# Lecture Notes: Point Mutations in a Minibinder Against a TipAS Domain

The target is the TipAS antibiotic-recognition domain-containing protein from *Rothia nasimurium*.

Target sequence: MVAAIDTLMENEMTNKKLTLTEIGEVLGDANFASYQAEAEERYTGTDDWTISQQRTATWNQEDWAGYKNRAAELDGKLADAVRRNLPTDGTEAGELVHAHRQLLSEFFPVTPAKHYLISRGYVTDERFTSYYESQQPGLAQWLADAIEAEAEHAGVDLANPTWD

Starting binder sequence, 80 residues: SSNFLKMIKEGYGLHPMMPYVRYMIQKIVIAHRLEKETKDPKLKEEFRKKREELIKEVKEDLPIFKPILEELEKLIAKNQ

Folding the sequences together gives this model.
């Protein structure tokens, strides 16, 4: 019985992934269509949702578990860097920042400038700050500083970064 | 209701674990749809249990996402 419902659900996930509009229809939320249109107008990142769905269209349950494990492993290395007082502007910090950008890039293109813009939220948005601070006190600020340093090394104009 | 979409796109959308949470939301919503569409009471109960198990799993593994899962639960409850 349990194996049968898991198979039915996996078949649905493989053959008929839901768009945001379809999620709203399933949930009976009449406001989803208006928010979809508003989001497309306000956020150039609307394509990132579509790109992410396309890139993961063939991912099965093991692929998603693998992503979760890669993210957790990287978080462990970042926490260790903080505990070791690793300088944010050195080669090892740069390698960790690259790994972090690659993790995000599995789903949509993340340039150094986009990475820098995203990282500003790590210290200003509690939803991100709490995530990193739960791994290691000081990690949110350390990671934001390391990403900033790597963005400078890549030639990003930090006063006028572009999303793309 | 509208808060859920904002959480997905504007608030949590760039979180490194949000892609995994989106995958789990897909599973939860599909289980809810199958629960609604199935007429067999035993299968309905199994899809409901699976939906609830998936929600609990995300809340326990990734507590920072509890607010978005709670909004999802509210929408599901209204759509029963």
């Amino acid at each position: 019985m349990v194996a049968a419902i898991d198979t039915l659900m996996e078949n649905e996930m493989t053959n008929k992934k839901l768009t945001l509009t379809e999620i709203g229809e399933v949930l009976g939320d009449a406001n989803f269509a208006s928010y979809q249109a508003e989001a497309e107008e306000r956020y150039t990142g609307t394509d990132d949702w579509t790109i992410s769905q396309q890139r993961t269209a063939t991912w099965n349950q093991e692929d998603w578990a693998g992503y979760k494990n890669r993210a957790a492993e990287l978080d462990g290395k970042l926490a260790d860097a903080v505990r070791r007082n690793l300088p944010t502007d050195g080669t090892e910090a740069g390698e960790l920042v690259h790994a972090h950008r690659q993790l995000l890039s599995e789903f949509f293109p993340v340039t150094p400038a986009k990475h820098y813009l995203i990282s500003r939220g790590y210290v200003t948005d509690e939803r991100f700050t709490s995530y990193y601070e739960s791994q290691q006190p000081g990690l949110a600020q350390w990671l934001a500083d390391a990403i900033e340093a790597e963005a400078e090394h890549a030639g990003v104009d930090l006063a006028n970064p572009t999303w793309d | 209701s509208s808060n859920f979409l904002k959480m997905i796109k504007e608030g949590y959308g760039l979180h490194p674990m949000m892609p995994y949470v989106r995958y789990m939301i897909q599973k939860i919503v599909i289980a809810h749809r199958l629960e609604k569409e199935t007429k067999d009471p035993k299968l309905k109960e199994e899809f409901r249990k699976k939906r609830e198990e998936l929600i609990k799993e995300v809340k326990e593994d990734l507590p920072i996402f509890k607010p978005i899962l709670e909004e999802l639960e509210k929408l599901i409850a209204k759509n029963q």

Every verdict on binding below is a prediction resting on a modelled interface; the structures are computed too, and nothing was measured.

## Phenylalanine 47 to tryptophan

The first parent was the starting design, and the mutation replaced phenylalanine 47 in the binder's third helix with tryptophan. Predicted affinity was essentially unchanged, so the parent stayed. Phe47 had packed against the target's Ile5. Trp47 kept that contact and also reached Leu8 and Met9 of the target. Both side chains are large, aromatic and mostly nonpolar, which probably explains why this greasy patch accepted either one. The wider reach brought no predicted gain.

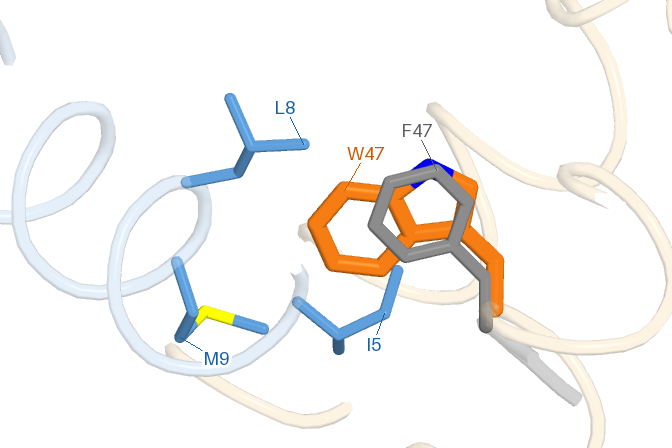
Phenylalanine 47 to tryptophan, with the old side chain in gray, the new one in orange and the target's Ile5, Leu8 and Met9 in blue. Here and below, any dashes link polar atoms that lie close in one sampled model; the description keeps to bonds found in a majority of the models.

## Lysine 27 to arginine

This mutation changed lysine 27, in the binder's second helix, to arginine. The mutant scored level with the parent, which was kept. Lys27 had lain against the target's Met9 and Met13; Arg27 held on to Met13 only. The two residues share a positive charge and a long, flexible chain, so the swap was chemically mild, and that likely accounts for the small effect.

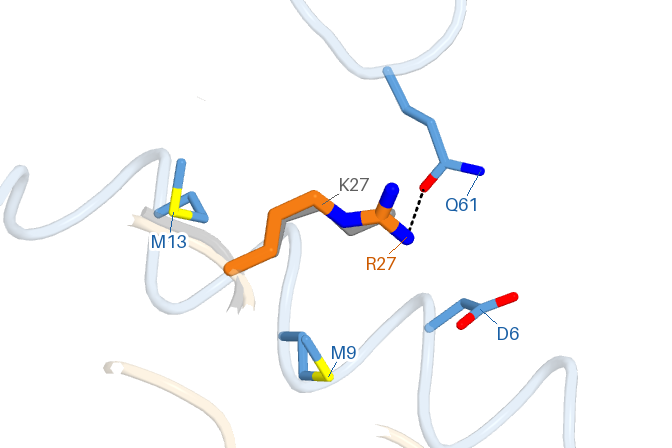
Lysine 27 to arginine, shown with the target's Asp6, Met9, Met13 and Gln61.

## Histidine 15 to phenylalanine

Histidine 15 sits in the loop between the binder's first two helices, and here it became phenylalanine. Predicted affinity fell, and the parent was retained. His15 had touched the target's Phe128 and Tyr131. In the mutant the whole binder settled differently: Phe15 now met Tyr43, Asp48, Trp49 and Phe108, while the backbone hydrogen bond from the binder's Pro16 to the target's Tyr67 disappeared. Because the pose moved, the drop cannot be pinned to the side chain's own contacts. It may be that the bulkier, nonpolar ring did not suit the original placement.

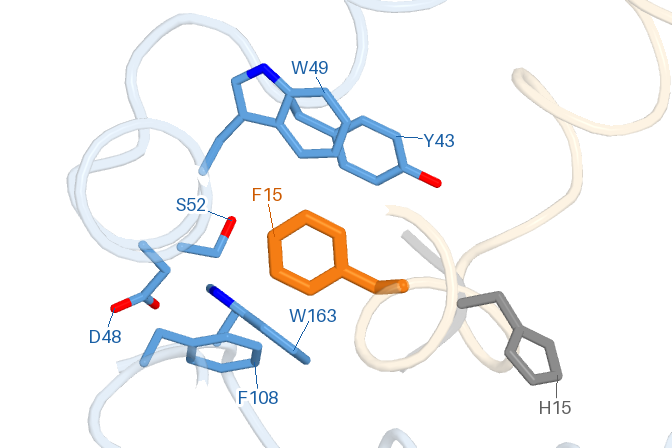
Histidine 15 to phenylalanine, with the old binder laid onto the new pose and the target's Tyr43, Asp48, Trp49, Ser52, Phe108 and Trp163 drawn.

## Leucine 5 to alanine

In the first helix, leucine 5 was cut back to alanine. Predicted affinity held steady, and the parent was not replaced. Leu5 had made no lasting contact with the target, and Ala5 came only marginally near Asn31 and Tyr35. With so little contact to lose, a small effect is what one would expect. Elsewhere, the binder's Ser2 gained a hydrogen bond to the target's Asp29 and its Lys9 gained packing on Tyr35, without any predicted benefit.

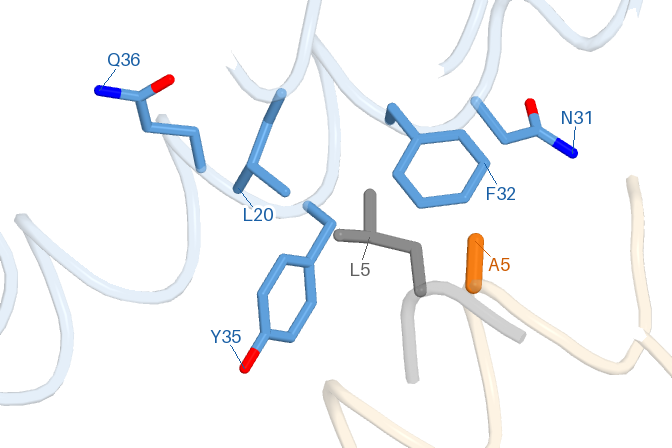
Leucine 5 to alanine, shown with the target's Leu20, Asn31, Phe32, Tyr35 and Gln36.

## Leucine 14 to alanine

The next mutation trimmed leucine 14, in the same loop as His15, to alanine. Predicted affinity rose sharply, and this mutant became the new parent. Leu14 had packed on the target's Trp163. Ala14 gave that up and rested on Ile118 instead. Along the first helix, the binder's Ser2, Phe4 and Ile8 picked up contacts with the target's Asn31, Leu27 and Leu20 respectively. A smaller side chain may let this loop sit more comfortably, though the contacts alone do not prove that this was the cause.

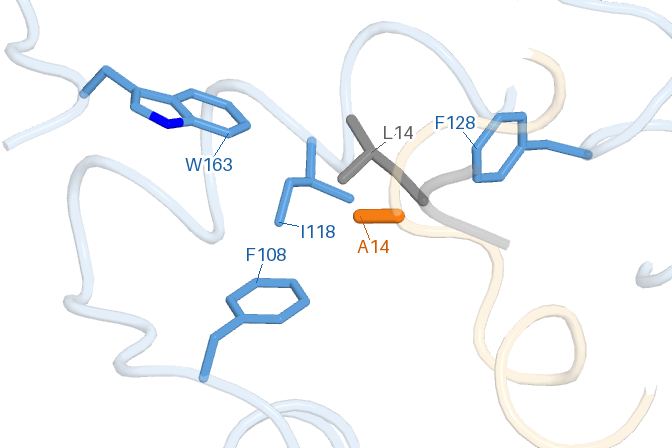
Leucine 14 to alanine, shown with the target's Phe108, Ile118, Phe128 and Trp163.

## Isoleucine 8 to leucine

With Ala14 in place, isoleucine 8 in the first helix was changed to leucine. The mutant scored above its parent and took over as the new one, now carrying both Ala14 and Leu8. Ile8 had packed on the target's Leu20 and Trp49; Leu8 kept only Leu20. Farther away, the binder's Leu43 gained contact with Ile5. The two side chains are equally nonpolar and differ only in shape, and the contacts do not clearly explain the improvement.

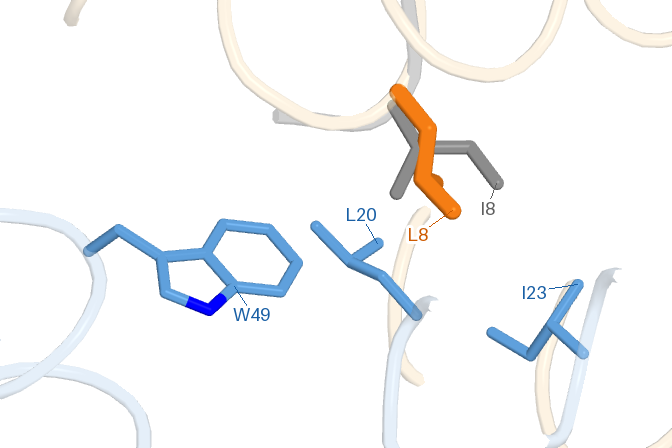
Isoleucine 8 to leucine, shown with the target's Leu20, Ile23 and Trp49.

## Tyrosine 12 to histidine

Tyrosine 12, near the end of the first helix, was replaced by histidine. Predicted affinity dropped steeply, and the parent stood. Both side chains packed on the target's Arg127, so the list of contacts barely hints at the damage. One plausible reason is charge: histidine can become positively charged, which would be unwelcome beside an arginine, whereas tyrosine offers a neutral aromatic ring.

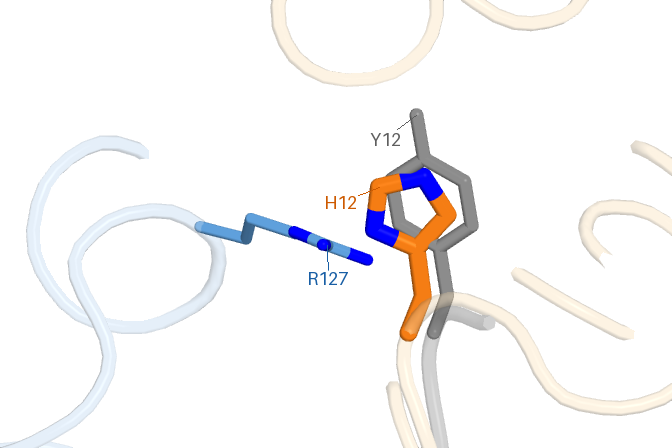
Tyrosine 12 to histidine, shown with the target's Arg127.

## Arginine 22 to tyrosine

Arginine 22 lies in the second helix, against the target's Trp49. Mutated to tyrosine, it gave a binder that scored below the parent, which was kept. Tyr22 actually touched more of the target, adding Leu20, Ile23 and Gln53 to Trp49. Meanwhile, the binder's neighboring Tyr23 lost its hydrogen bond to the target's Glu10. More contact did not bring stronger predicted binding; losing arginine's positive charge may have mattered more.

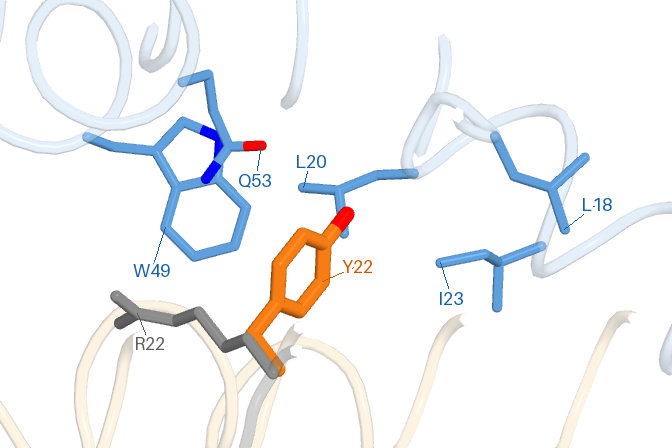
Arginine 22 to tyrosine, shown with the target's Leu18, Leu20, Ile23, Trp49 and Gln53.

## Arginine 22 to histidine

The same position then received histidine. Predicted affinity decreased again, and the parent remained. His22 still packed on the target's Trp49, just as Arg22 had, so the contacts offer no explanation. Histidine is shorter than arginine and less reliably charged, which is consistent with the idea that arginine's full positive charge helps here.

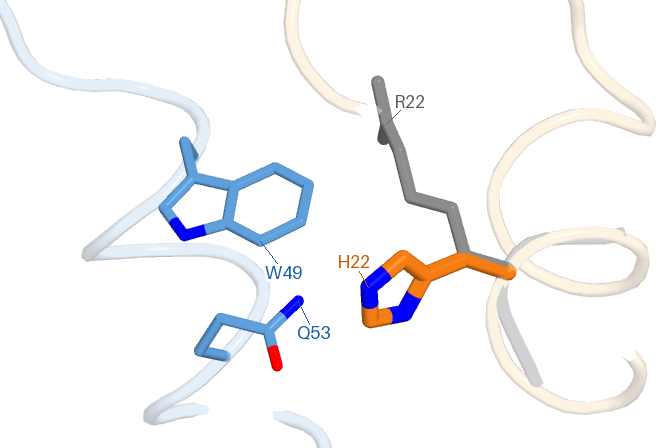
Arginine 22 to histidine, shown with the target's Trp49 and Gln53.

## Phenylalanine 47 to isoleucine

Back in the third helix, phenylalanine 47 was changed to isoleucine. This mutant scored below the parent, which carried on. Phe47 had packed on the target's Ile5, but Ile47 only grazed it, and the binder's Leu43 lost its own contact with Ile5. The binder's Leu34 did gain Leu8. Since tryptophan had been tolerated in the earlier parent, the likely shortcoming of isoleucine is its smaller, non-aromatic side chain.

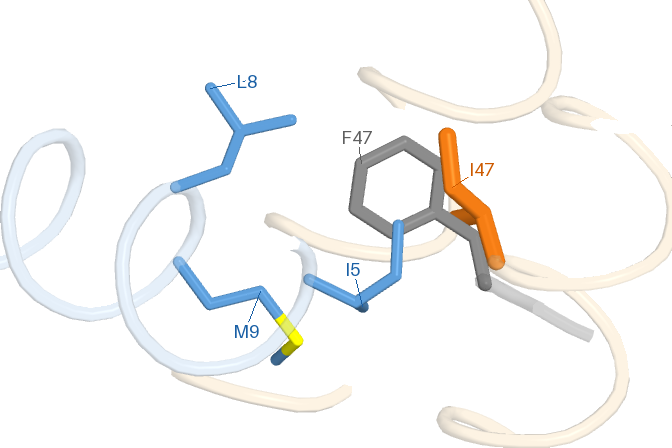
Phenylalanine 47 to isoleucine, shown with the target's Ile5, Leu8 and Met9.

## Tyrosine 23 to asparagine

Tyrosine 23, in the second helix, became asparagine. Predicted affinity fell, leaving the parent in place. Tyr23 had packed on the target's Met13 and Trp64 and formed a hydrogen bond with Glu10. Asn23 stayed on Trp64, with a hydrogen bond there, but lost both Met13 and Glu10. A small polar side chain is probably a poor replacement for an aromatic ring between these largely nonpolar neighbors.

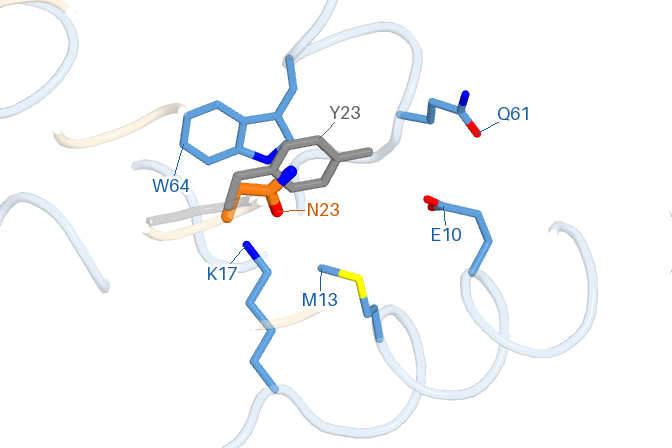
Tyrosine 23 to asparagine, shown with the target's Glu10, Met13, Lys17, Gln61 and Trp64.

## Proline 19 to glutamate

At the start of the second helix, proline 19 was exchanged for glutamate. The result was a decrease in predicted affinity, and the parent was kept. Pro19 had packed on the target's Trp64 and Phe107. Glu19 maintained both contacts and added a hydrogen bond to Ser52. That extra bond evidently did not compensate, perhaps because a negative charge is costly to bury against two aromatic residues.

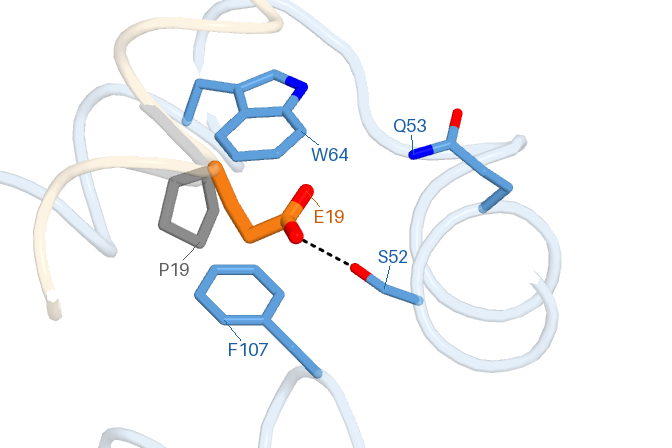
Proline 19 to glutamate, shown with the target's Ser52, Gln53, Trp64 and Phe107.

## Tyrosine 23 to glutamine

Position 23 was tried once more, now with glutamine. Predicted affinity fell by a wide margin, and the parent held. Gln23 packed on the target's Trp64 and formed a hydrogen bond with Lys17, but the links to Met13 and Glu10 were gone, as they had been with asparagine. Again, a polar, non-aromatic chain seems unable to replace tyrosine's ring.

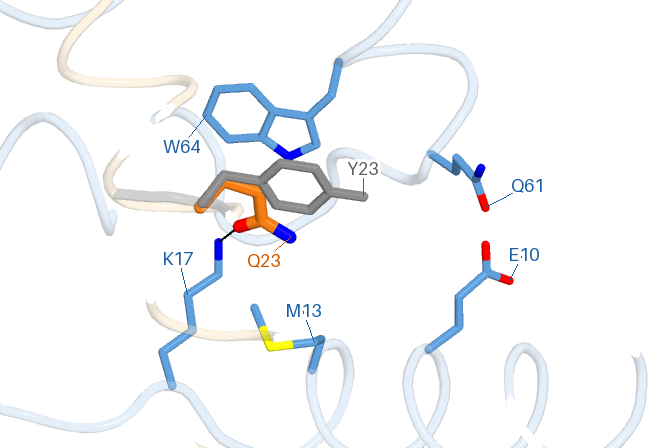
Tyrosine 23 to glutamine, shown with the target's Glu10, Met13, Lys17, Gln61 and Trp64.

## Arginine 33 to methionine

Farther along the second helix, arginine 33 was mutated to methionine. The mutant scored about the same as the parent, which was retained. Arg33 had formed a salt bridge with the target's Glu12 and packed on Val26. Met33 lost the salt bridge but still lay against both residues. Its nonpolar packing may have offset the missing charge pair. The hydrogen bond from the binder's Tyr23 to Glu10 also vanished, a hint that this bond alone is not decisive.

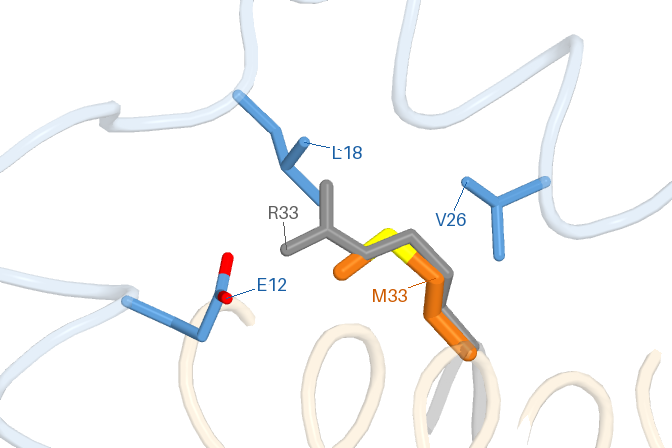
Arginine 33 to methionine, shown with the target's Glu12, Leu18 and Val26.

## Arginine 22 to methionine

Arginine 22 was next replaced by methionine. Predicted affinity fell heavily, and the parent was unchanged. Met22 still packed on the target's Trp49, but contacts shifted in the first helix: the binder's Leu8 and Lys9 both lost Leu20, while Phe4 exchanged Leu27 for Phe32. Like tyrosine and histidine, methionine lacks arginine's permanent positive charge, the simplest inference that fits all three mutants.

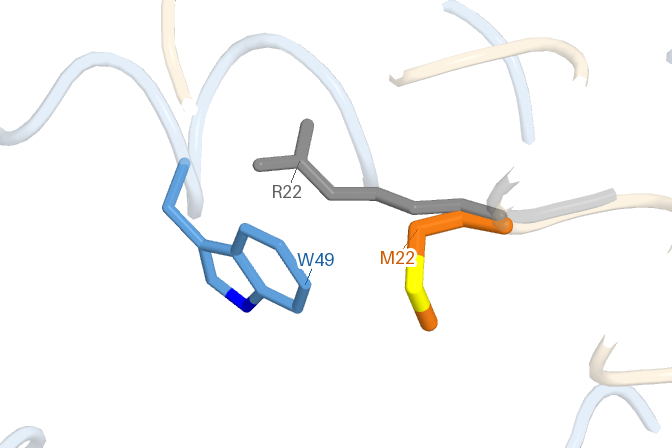
Arginine 22 to methionine, shown with the target's Trp49.

## The final design

The best design was the parent carrying leucine 14 to alanine and isoleucine 8 to leucine. Its predicted affinity was far above that of the starting design.

Final binder sequence: SSNFLKMLKEGYGAHPMMPYVRYMIQKIVIAHRLEKETKDPKLKEEFRKKREELIKEVKEDLPIFKPILEELEKLIAKNQ

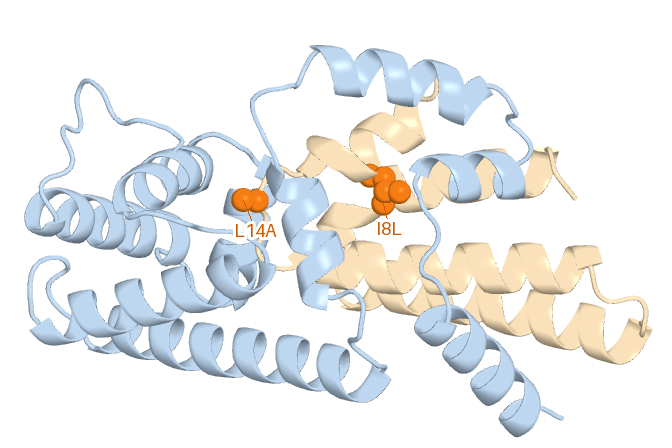
The whole final complex, with the target in pale blue, the binder in pale orange and the side chains that differ from the start as orange spheres.

## What this target favors in a binder

The predictions favor a second helix that presents aromatic and positively charged side chains. Position 23 calls for tyrosine, beside the target's Met13 and Trp64; small polar replacements should be avoided. Position 22 calls for arginine against Trp49, since tyrosine, histidine and methionine all lowered predicted affinity while keeping that contact. At position 19, proline was preferred to a charged glutamate near Trp64 and Phe107.

In the first helix, tyrosine 12 suits Arg127 better than histidine does, and leucine is favored over isoleucine at position 8, for reasons the contacts leave open. In the loop that follows, alanine at position 14 was much preferred to leucine, and histidine 15 is best not exchanged for phenylalanine. In the third helix, position 47 wants a large aromatic side chain near Ile5.

Positions 5, 27 and 33 were more forgiving of the single change each received, although Leu5 and Lys27 were tested only before Ala14 and Leu8 were present. The broader lesson is that counting contacts is not enough: several mutants kept or even gained contacts and were still predicted to bind less well.